The target is an archaeal NIF system FeS cluster assembly NifU N-terminal domain-containing protein.

Target sequence: MKTDSIYKEELMDIYSEKLNFGKLKNKTNSGTLKNPGCEDEFTLELDIKKGKINDAKFHGTGCVISTVSVSVLTEKIKGMDLENAKKLTKKDLDHLLGIEIIPTRIKCELLSLEILKRIK

Starting nanobody, numbered sequentially along the chain: QVKLQESGGGLVQPGGSLRLSCASSVPVSSIFTMGWYRQAPGKQRELVAGISRGGTLFYADSVKGRFTISRDDAKNTVFLQMNSLTTEDTAVYYCNAFARSGGKLRDYWGQGTQVTVSS

Predicted structure:
Amino acid sequence: MKTDSIYKEELMDIYSEKLNFGKLKNKTNSGTLKNPGCEDEFTLELDIKKGKINDAKFHGTGCVISTVSVSVLTEKIKGMDLENAKKLTKKDLDHLLGIEIIPTRIKCELLSLEILKRIK
Amino acid sequence: QVKLQESGGGLVQPGGSLRLSCASSVPVSSIFTMGWYRQAPGKQRELVAGISRGGTLFYADSVKGRFTISRDDAKNTVFLQMNSLTTEDTAVYYCNAFARSGGKLRDYWGQGTQVTVSS
């Protein structure tokens, strides 16, 4: 389908952009998680001020879906209260990715949210 | 720079309908995803309805079957048709675009339009 082709190109473009990839100068909080069953491992770094996420970056390795998911998630959560950001769902991520991620890739997609939920 | 302007909010009785509009300064066909979010007093801003560039639709469970998101590329506008409104739908509604600016994906927000459902 032409729609599938467009999404594959857009996902690869986001992947190549490396949006929010790196380490924060003013990191206050972080979390790291590895998906069992795939080789994805990411660290999410947050700069939290008065309970709000001032900045976010990530580093690590993973497949295209997991990498793009953490890229768009880190952009979306800037300016949110941390506790409210932890309430984001798969539906929110699917919207950010522009497609509904198929069941065999859900663990790759959701790694980013699971890391976020573990950050204190 | 993507600029978004909401309109169509107002006061309506329960069971009523409103149609929100979001005009975009750039072609809506070029925006990666667009959506409507709402924020009620004391609550977090939440996704209500979304539409991807490829036409995939997303709805919050609380509005599914009552709200319809649509896009008119010729008018550079995204709409939210809201039917069977209840007091629980009272909120400021924000248009959102996740779009490229300077080659990077960024979040753009309108200023919001108030929807008040009151008996």

Every structure and binding effect described here is computed rather than measured.

## Candidate 1

The binder takes three replacements: Gly35→Lys in CDR1, and Phe58→Leu and Tyr59→Gln in CDR2. On the target, Gly35 grazes His95, Phe58 rests on Asp94, His95, Gly98 and Ile99, and the Tyr59 backbone hydrogen-bonds to Lys91. With these replacements, the binder is predicted to grip far worse than the starting design, which remains the running best. No reliable pose emerges. Lysine may crowd the space beside target His95, but the three effects cannot be separated.

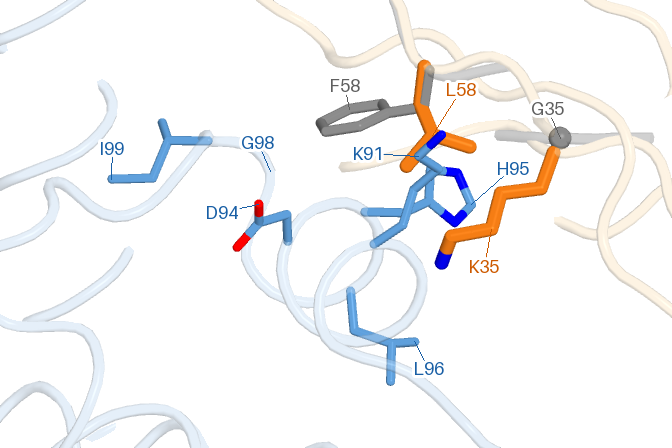
Phe58→Leu and Gly35→Lys overlaid on the earlier pose near target His95, with old side chains gray, new ones orange and target residues blue. In every panel, a dashed line is a polar contact in that particular model; the discussion ignores those that don't recur across predictions.

## Candidate 2

The binder is changed by Phe98→Tyr in CDR3, where the ring lies against target Val72, Glu75 and Leu96. What follows is a predicted weakening, so phenylalanine stays. The pose is uncertain, but this largely nonpolar patch may accommodate an added hydroxyl poorly.

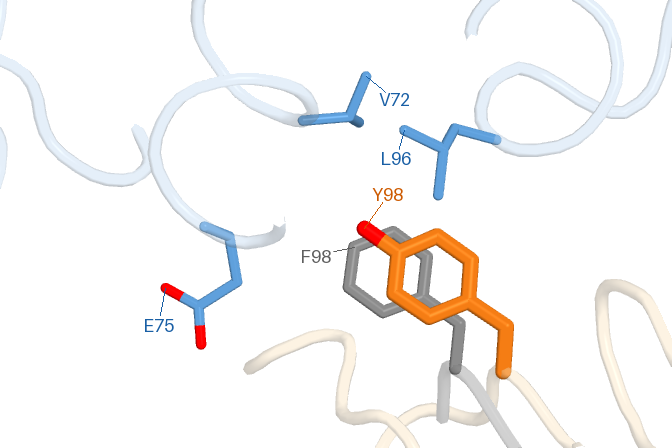
Phe98→Tyr beside target Val72, Glu75 and Leu96.

## Candidate 3

Gly50→Leu and Phe58→Tyr in CDR2 accompany Leu105→Asn in CDR3. Gly50 brushes target His95, Phe58 covers the adjoining surface, and Leu105 leans on target Ile14. The modelled interaction suffers badly, and none is kept. Without a dependable pose, crowding at binder position 50 and lost nonpolar contact at 105 are only possibilities.

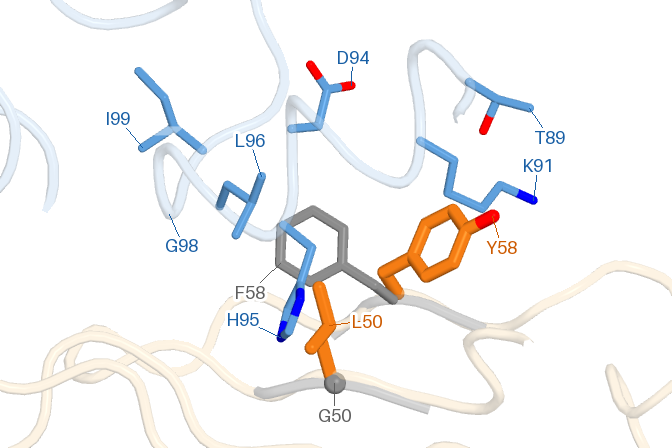
Phe58→Tyr and Gly50→Leu overlaid on the earlier pose near target Asp94, His95 and Ile99.

## Candidate 4

CDR1 receives Phe32→Arg, Thr33→Ser and Met34→Thr. Phe32 sits against target Glu10, Ile14 and Leu97, while Thr33 touches target His95 and the Met34 backbone hydrogen-bonds to it. This candidate is predicted to bind more tightly and becomes the running best.

Arg32 still touches target Ile14, but adds salt bridges to Glu10 and Asp13 and hydrogen bonds to the backbones of Glu10 and Leu97. Ser33 bonds to the target's His95 backbone, while Thr34 makes only glancing contact. Binder Arg100 trades target Glu10 for Asp13. Arginine plausibly suits this spot by offering both an aliphatic stem and a charged tip, though the gain belongs to the trio.

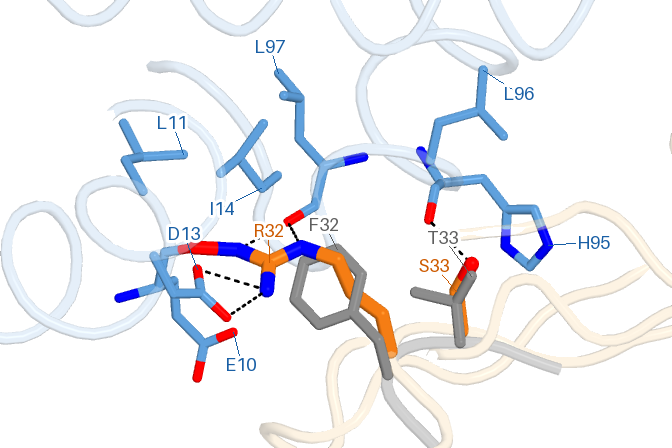
Phe32→Arg and Thr33→Ser with target Glu10, Asp13, Ile14, His95 and Leu97.

## Candidate 5

Next come Ile51→Arg, at a CDR2 residue that scarcely reaches target His95, and Phe98→Lys, at the ring on target Val72, Glu75 and Leu96. The variant is expected to bind much more loosely and is dropped. No pose can be trusted. Putting charge on that nonpolar patch is probably costly, and Arg51 could also disturb the nanobody's own packing.

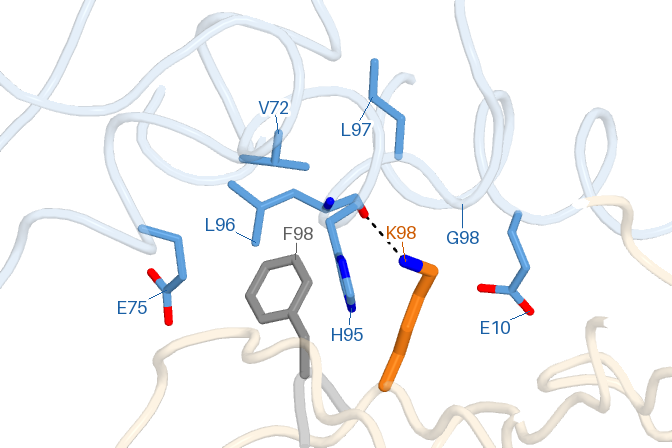
Phe98→Lys near target Val72, Glu75 and Leu96.

## Candidate 6

Phe58→Leu is paired with Asn96→His in CDR3. Phe58 currently contacts target Asp94 and His95, and Asn96 lightly touches target Lys76 and His95. This variant's computed binding is weaker than that of the running best, so it is set aside.

Leu58 retains both contacts, and binder His96 hydrogen-bonds to target His95. In the framework, Tyr37 and Leu47 gain packing on target His95 and Lys91 respectively, but Tyr37 loses target Lys76 and Gln44 loses Asn84. Those losses may outweigh the new bond.

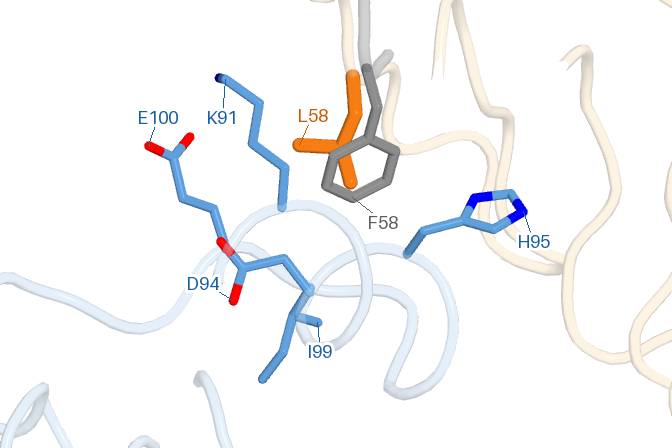
Phe58→Leu beside target Lys91, Asp94 and His95.

## Candidate 7

Ile51→Leu and, in CDR3, Gly103→Trp replace residues that just skim target His95 and Glu17, respectively. With this pair, the binder is predicted to hold the target far less well, and both are discarded. There is no convincing pose, and the sparse original contacts do not explain the drop.

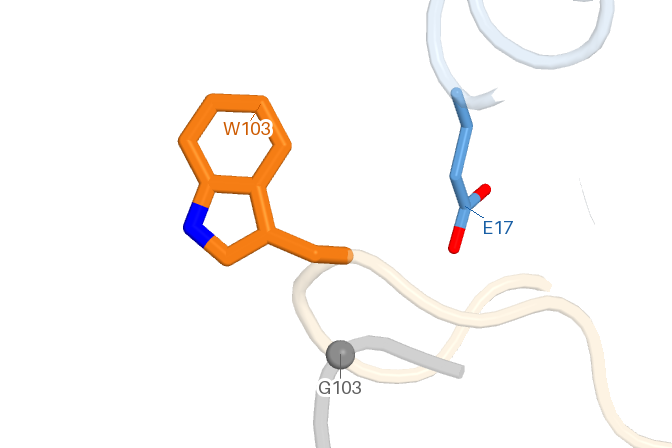
Gly103→Trp near target Glu17.

## Candidate 8

The binder is changed by Gly50→Ser and Gly103→Arg, at glycines marginally in contact with target His95 and Glu17. The prediction is no net effect on binding, and the running best stands.

Ser50 touches and hydrogen-bonds to target His95, whereas Arg103 only brushes Glu17 and Leu19. Binder Arg32 adds a bond to the target's Leu96 backbone. Binder Tyr37 exchanges target Lys76 for Asp92 and His95, and Phe58 loses its contact with His95. Gains and losses apparently cancel.

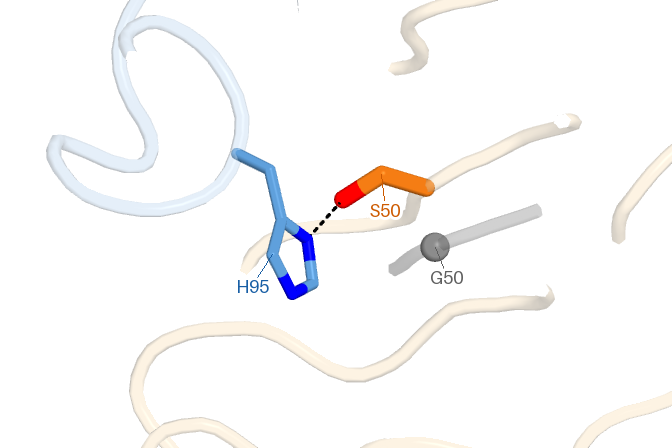
Gly50→Ser beside target His95.

## Candidate 9

Phe98→Lys now comes with Gly103→Pro, removing the ring from target Val72, Glu75 and Leu96 and stiffening the loop near target Glu17. The predicted interaction suffers severely, and neither is carried forward. No firm pose results. Lysine has now appeared at this position in two poor candidates, though never alone, and proline may impose its own strain.

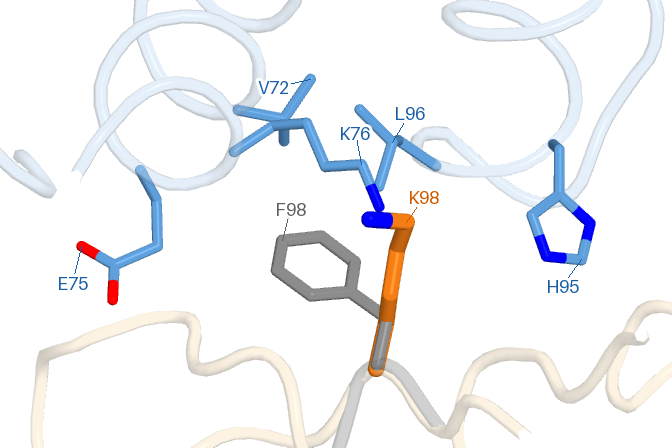
Phe98→Lys overlaid on the earlier pose near target Val72, Glu75 and Leu96.

## Candidate 10

CDR2 takes Gly54→Arg and Thr56→Ile. Gly54 has no steady contact with the target, and Thr56 only grazes target Gly98. Binding is computed to be tighter, making this the running best.

Arg54 lies against target Ile6 and Glu10 and forms salt bridges with Glu9 and Glu10, while Ile56 meets target Ile99. The binder's Thr34 backbone bonds to target His95, and its Lys64 no longer sits near the like-charged target Lys91, although Tyr37 loses some packing on Lys76. Both replacements seem well matched, a cation to an acidic helix and a hydrocarbon to a nonpolar loop residue, but their shares are unknown.

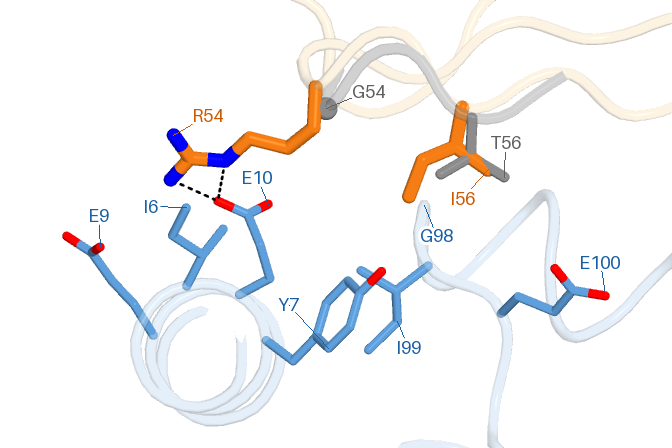
Gly54→Arg and Thr56→Ile with target Ile6, Glu9, Glu10 and Ile99.

## Candidate 11

Arg32→Gly arrives with Ile51→Val and Tyr59→Asn. On the target, Arg32 engages Glu10, Asp13, Ile14 and Leu97, Ile51 brushes His95, and the Tyr59 backbone bonds to Lys91. The variant is predicted to bind far more loosely and goes no further. The pose is unresolved. Glycine cannot make arginine's salt bridges, which is a likely cost, though the other replacements may contribute.

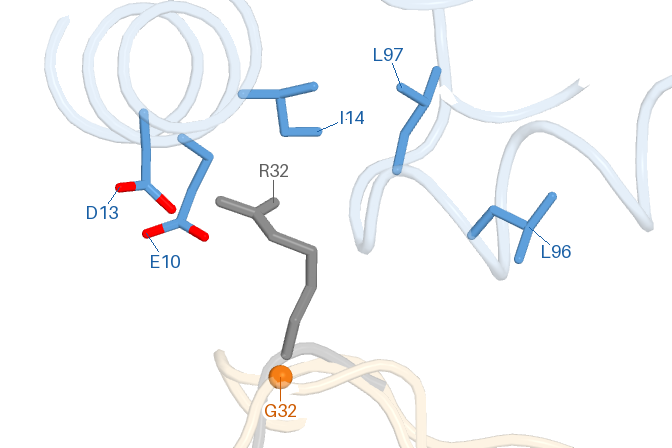
Arg32→Gly overlaid on the earlier pose near target Glu10, Asp13, Ile14 and Leu97.

## Candidate 12

Ser33→Leu, Phe58→Ile and Phe98→Leu touch all three CDRs. Ser33 bonds to the backbone of target His95, Phe58 contacts target Asp94, His95 and Ile99, and Phe98 covers target Val72, Glu75 and Leu96. Here the expected binding is much weaker than that of the running best, which stays. No credible pose appears. Leucine may be too bulky at binder position 33 and a poor substitute for the flat ring at 98.

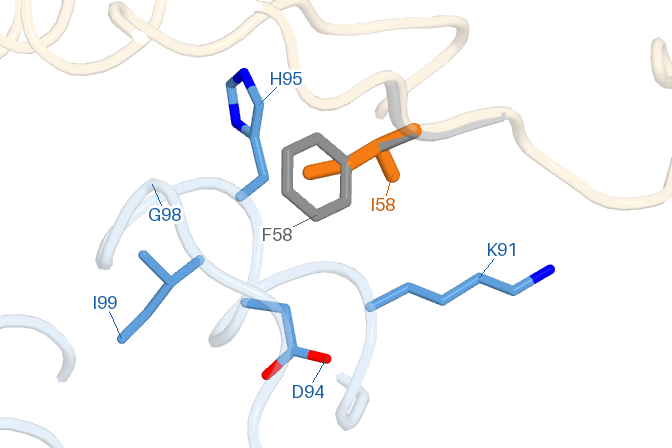
Phe58→Ile overlaid on the earlier pose near target Asp94, His95 and Ile99.

## Candidate 13

The sole replacement is Leu105→Val, at a CDR3 residue whose backbone hydrogen-bonds to target Glu17. With valine, the predicted grip is far worse, so leucine remains. No reliable pose is found, and a backbone bond alone does not explain such sensitivity. Shorter, beta-branched valine may lack leucine's reach or alter the loop's shape.

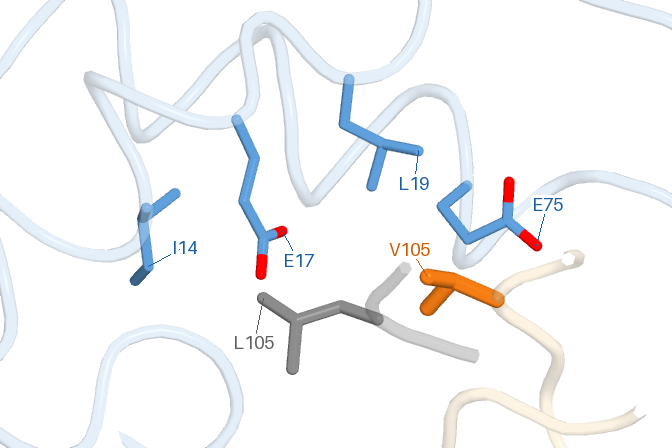
Leu105→Val near target Ile14, Glu17 and Leu19.

## Candidate 14

The binder is changed by Asp107→Leu in CDR3, where aspartate touches target Lys76 and forms a salt bridge with it. What follows is a predicted enhancement, and this becomes the running best.

Leu107 packs against target Lys76 and Leu96. The salt bridge goes, as does binder Tyr37's hydrogen bond to Lys76. Exposed ion pairs often contribute little because water competes for them, so covering the lysine's hydrocarbon stem may be worth more.

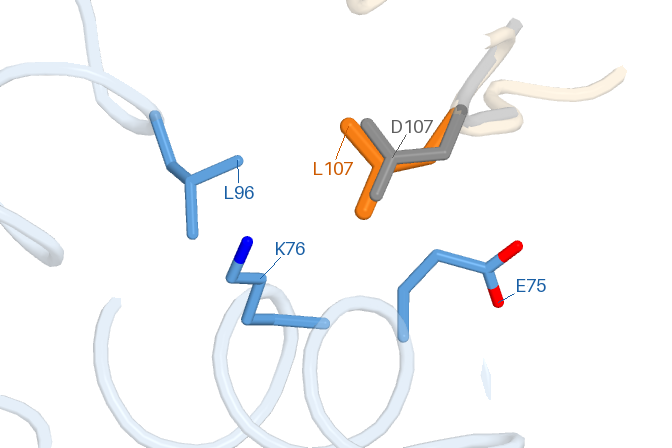
Asp107→Leu beside target Lys76 and Leu96.

## Candidate 15

Phe58→Leu is combined with Asn96→Asp. Phe58 rests on target Asp94, His95, Gly98 and Ile99, while Asn96 scarcely touches His95. The modelled interaction benefits, and both replacements enter the running best.

Leu58 contacts target Lys91, Asp94 and His95, and Asp96 touches and hydrogen-bonds to His95. Binder Tyr37 now bonds to both target Lys76 and Asp92 and packs on His95. Meanwhile, binder Thr34 loses its bond to target His95, and Leu107 its contact with target Leu96.

Candidate 6 also had Leu58 and a bond from position 96 to target His95, yet was predicted to bind worse. Compact, acidic aspartate may fit better than histidine near target His95 and Lys76, although the two backgrounds differ.

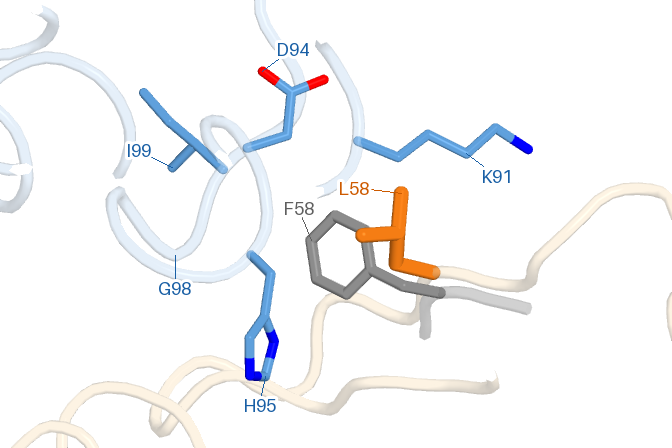
Phe58→Leu with target Lys91, Asp94, His95, Gly98 and Ile99.

## Candidate 16

Ser33→Tyr and Gly35→Asn accompany Leu107→Asn. Ser33 bonds to the backbone of target His95, Gly35 skims that residue, and Leu107 lies on target Lys76. This candidate is predicted to be far looser than the running best and is not kept. With no secure pose, I can only suspect crowding around target His95 and lost nonpolar contact at Lys76.

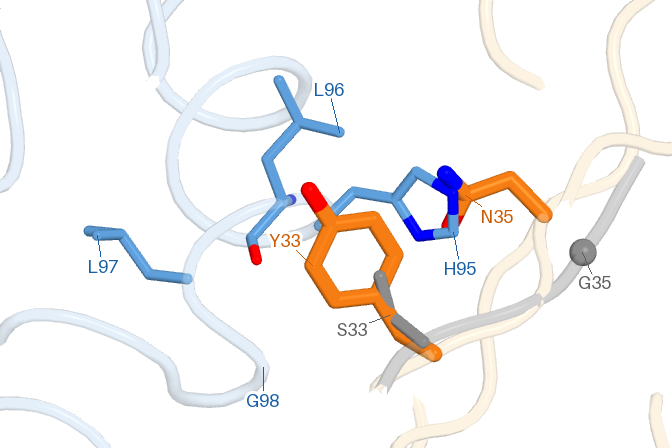
Ser33→Tyr and Gly35→Asn overlaid on the earlier pose near target His95 and Leu96.

## What the predictions favor

The best design overall is candidate 15, which carries Phe32→Arg, Thr33→Ser, Met34→Thr, Gly54→Arg, Thr56→Ile, Phe58→Leu, Asn96→Asp and Asp107→Leu. It is predicted to bind far better than the start, with a confidently modelled interface.

Final sequence: QVKLQESGGGLVQPGGSLRLSCASSVPVSSIRSTGWYRQAPGKQRELVAGISRRGILLYADSVKGRFTISRDDAKNTVFLQMNSLTTEDTAVYYCDAFARSGGKLRLYWGQGTQVTVSS

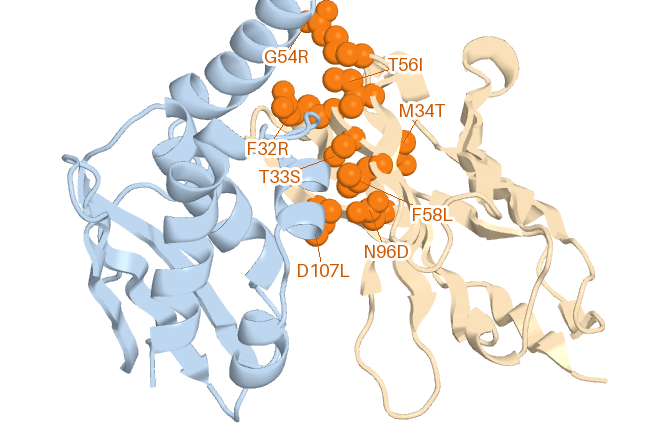
The final complex, with the target pale blue, the binder pale orange and side chains that differ from the start as orange spheres.

The predictions favor positive charge facing the target's acidic Glu9, Glu10, Asp13 and Glu17, supplied by binder arginines at 32, 53, 54 and 100. Around target His95, they favor small hydrogen-bonding residues, the binder's Ser33 and Asp96, flanked by Tyr37, Leu47 and Leu58. The binder's Tyr59 backbone and Asp61 hold target Lys91.

Elsewhere they favor nonpolar side chains: Ile56 on target Ile99, Phe98 on target Leu19, Val72 and Leu96, Leu105 by target Glu17 and Leu19, and Leu107 on target Lys76, even at the price of a salt bridge.

The clearest things to avoid are tyrosine at binder position 98 and valine at 105, each tested alone. Bulkier residues at 33, 35 or 50, any replacement of Ile51, and removal of Arg32 also accompany much weaker predicted binding, but only in combinations, so those warnings are less certain.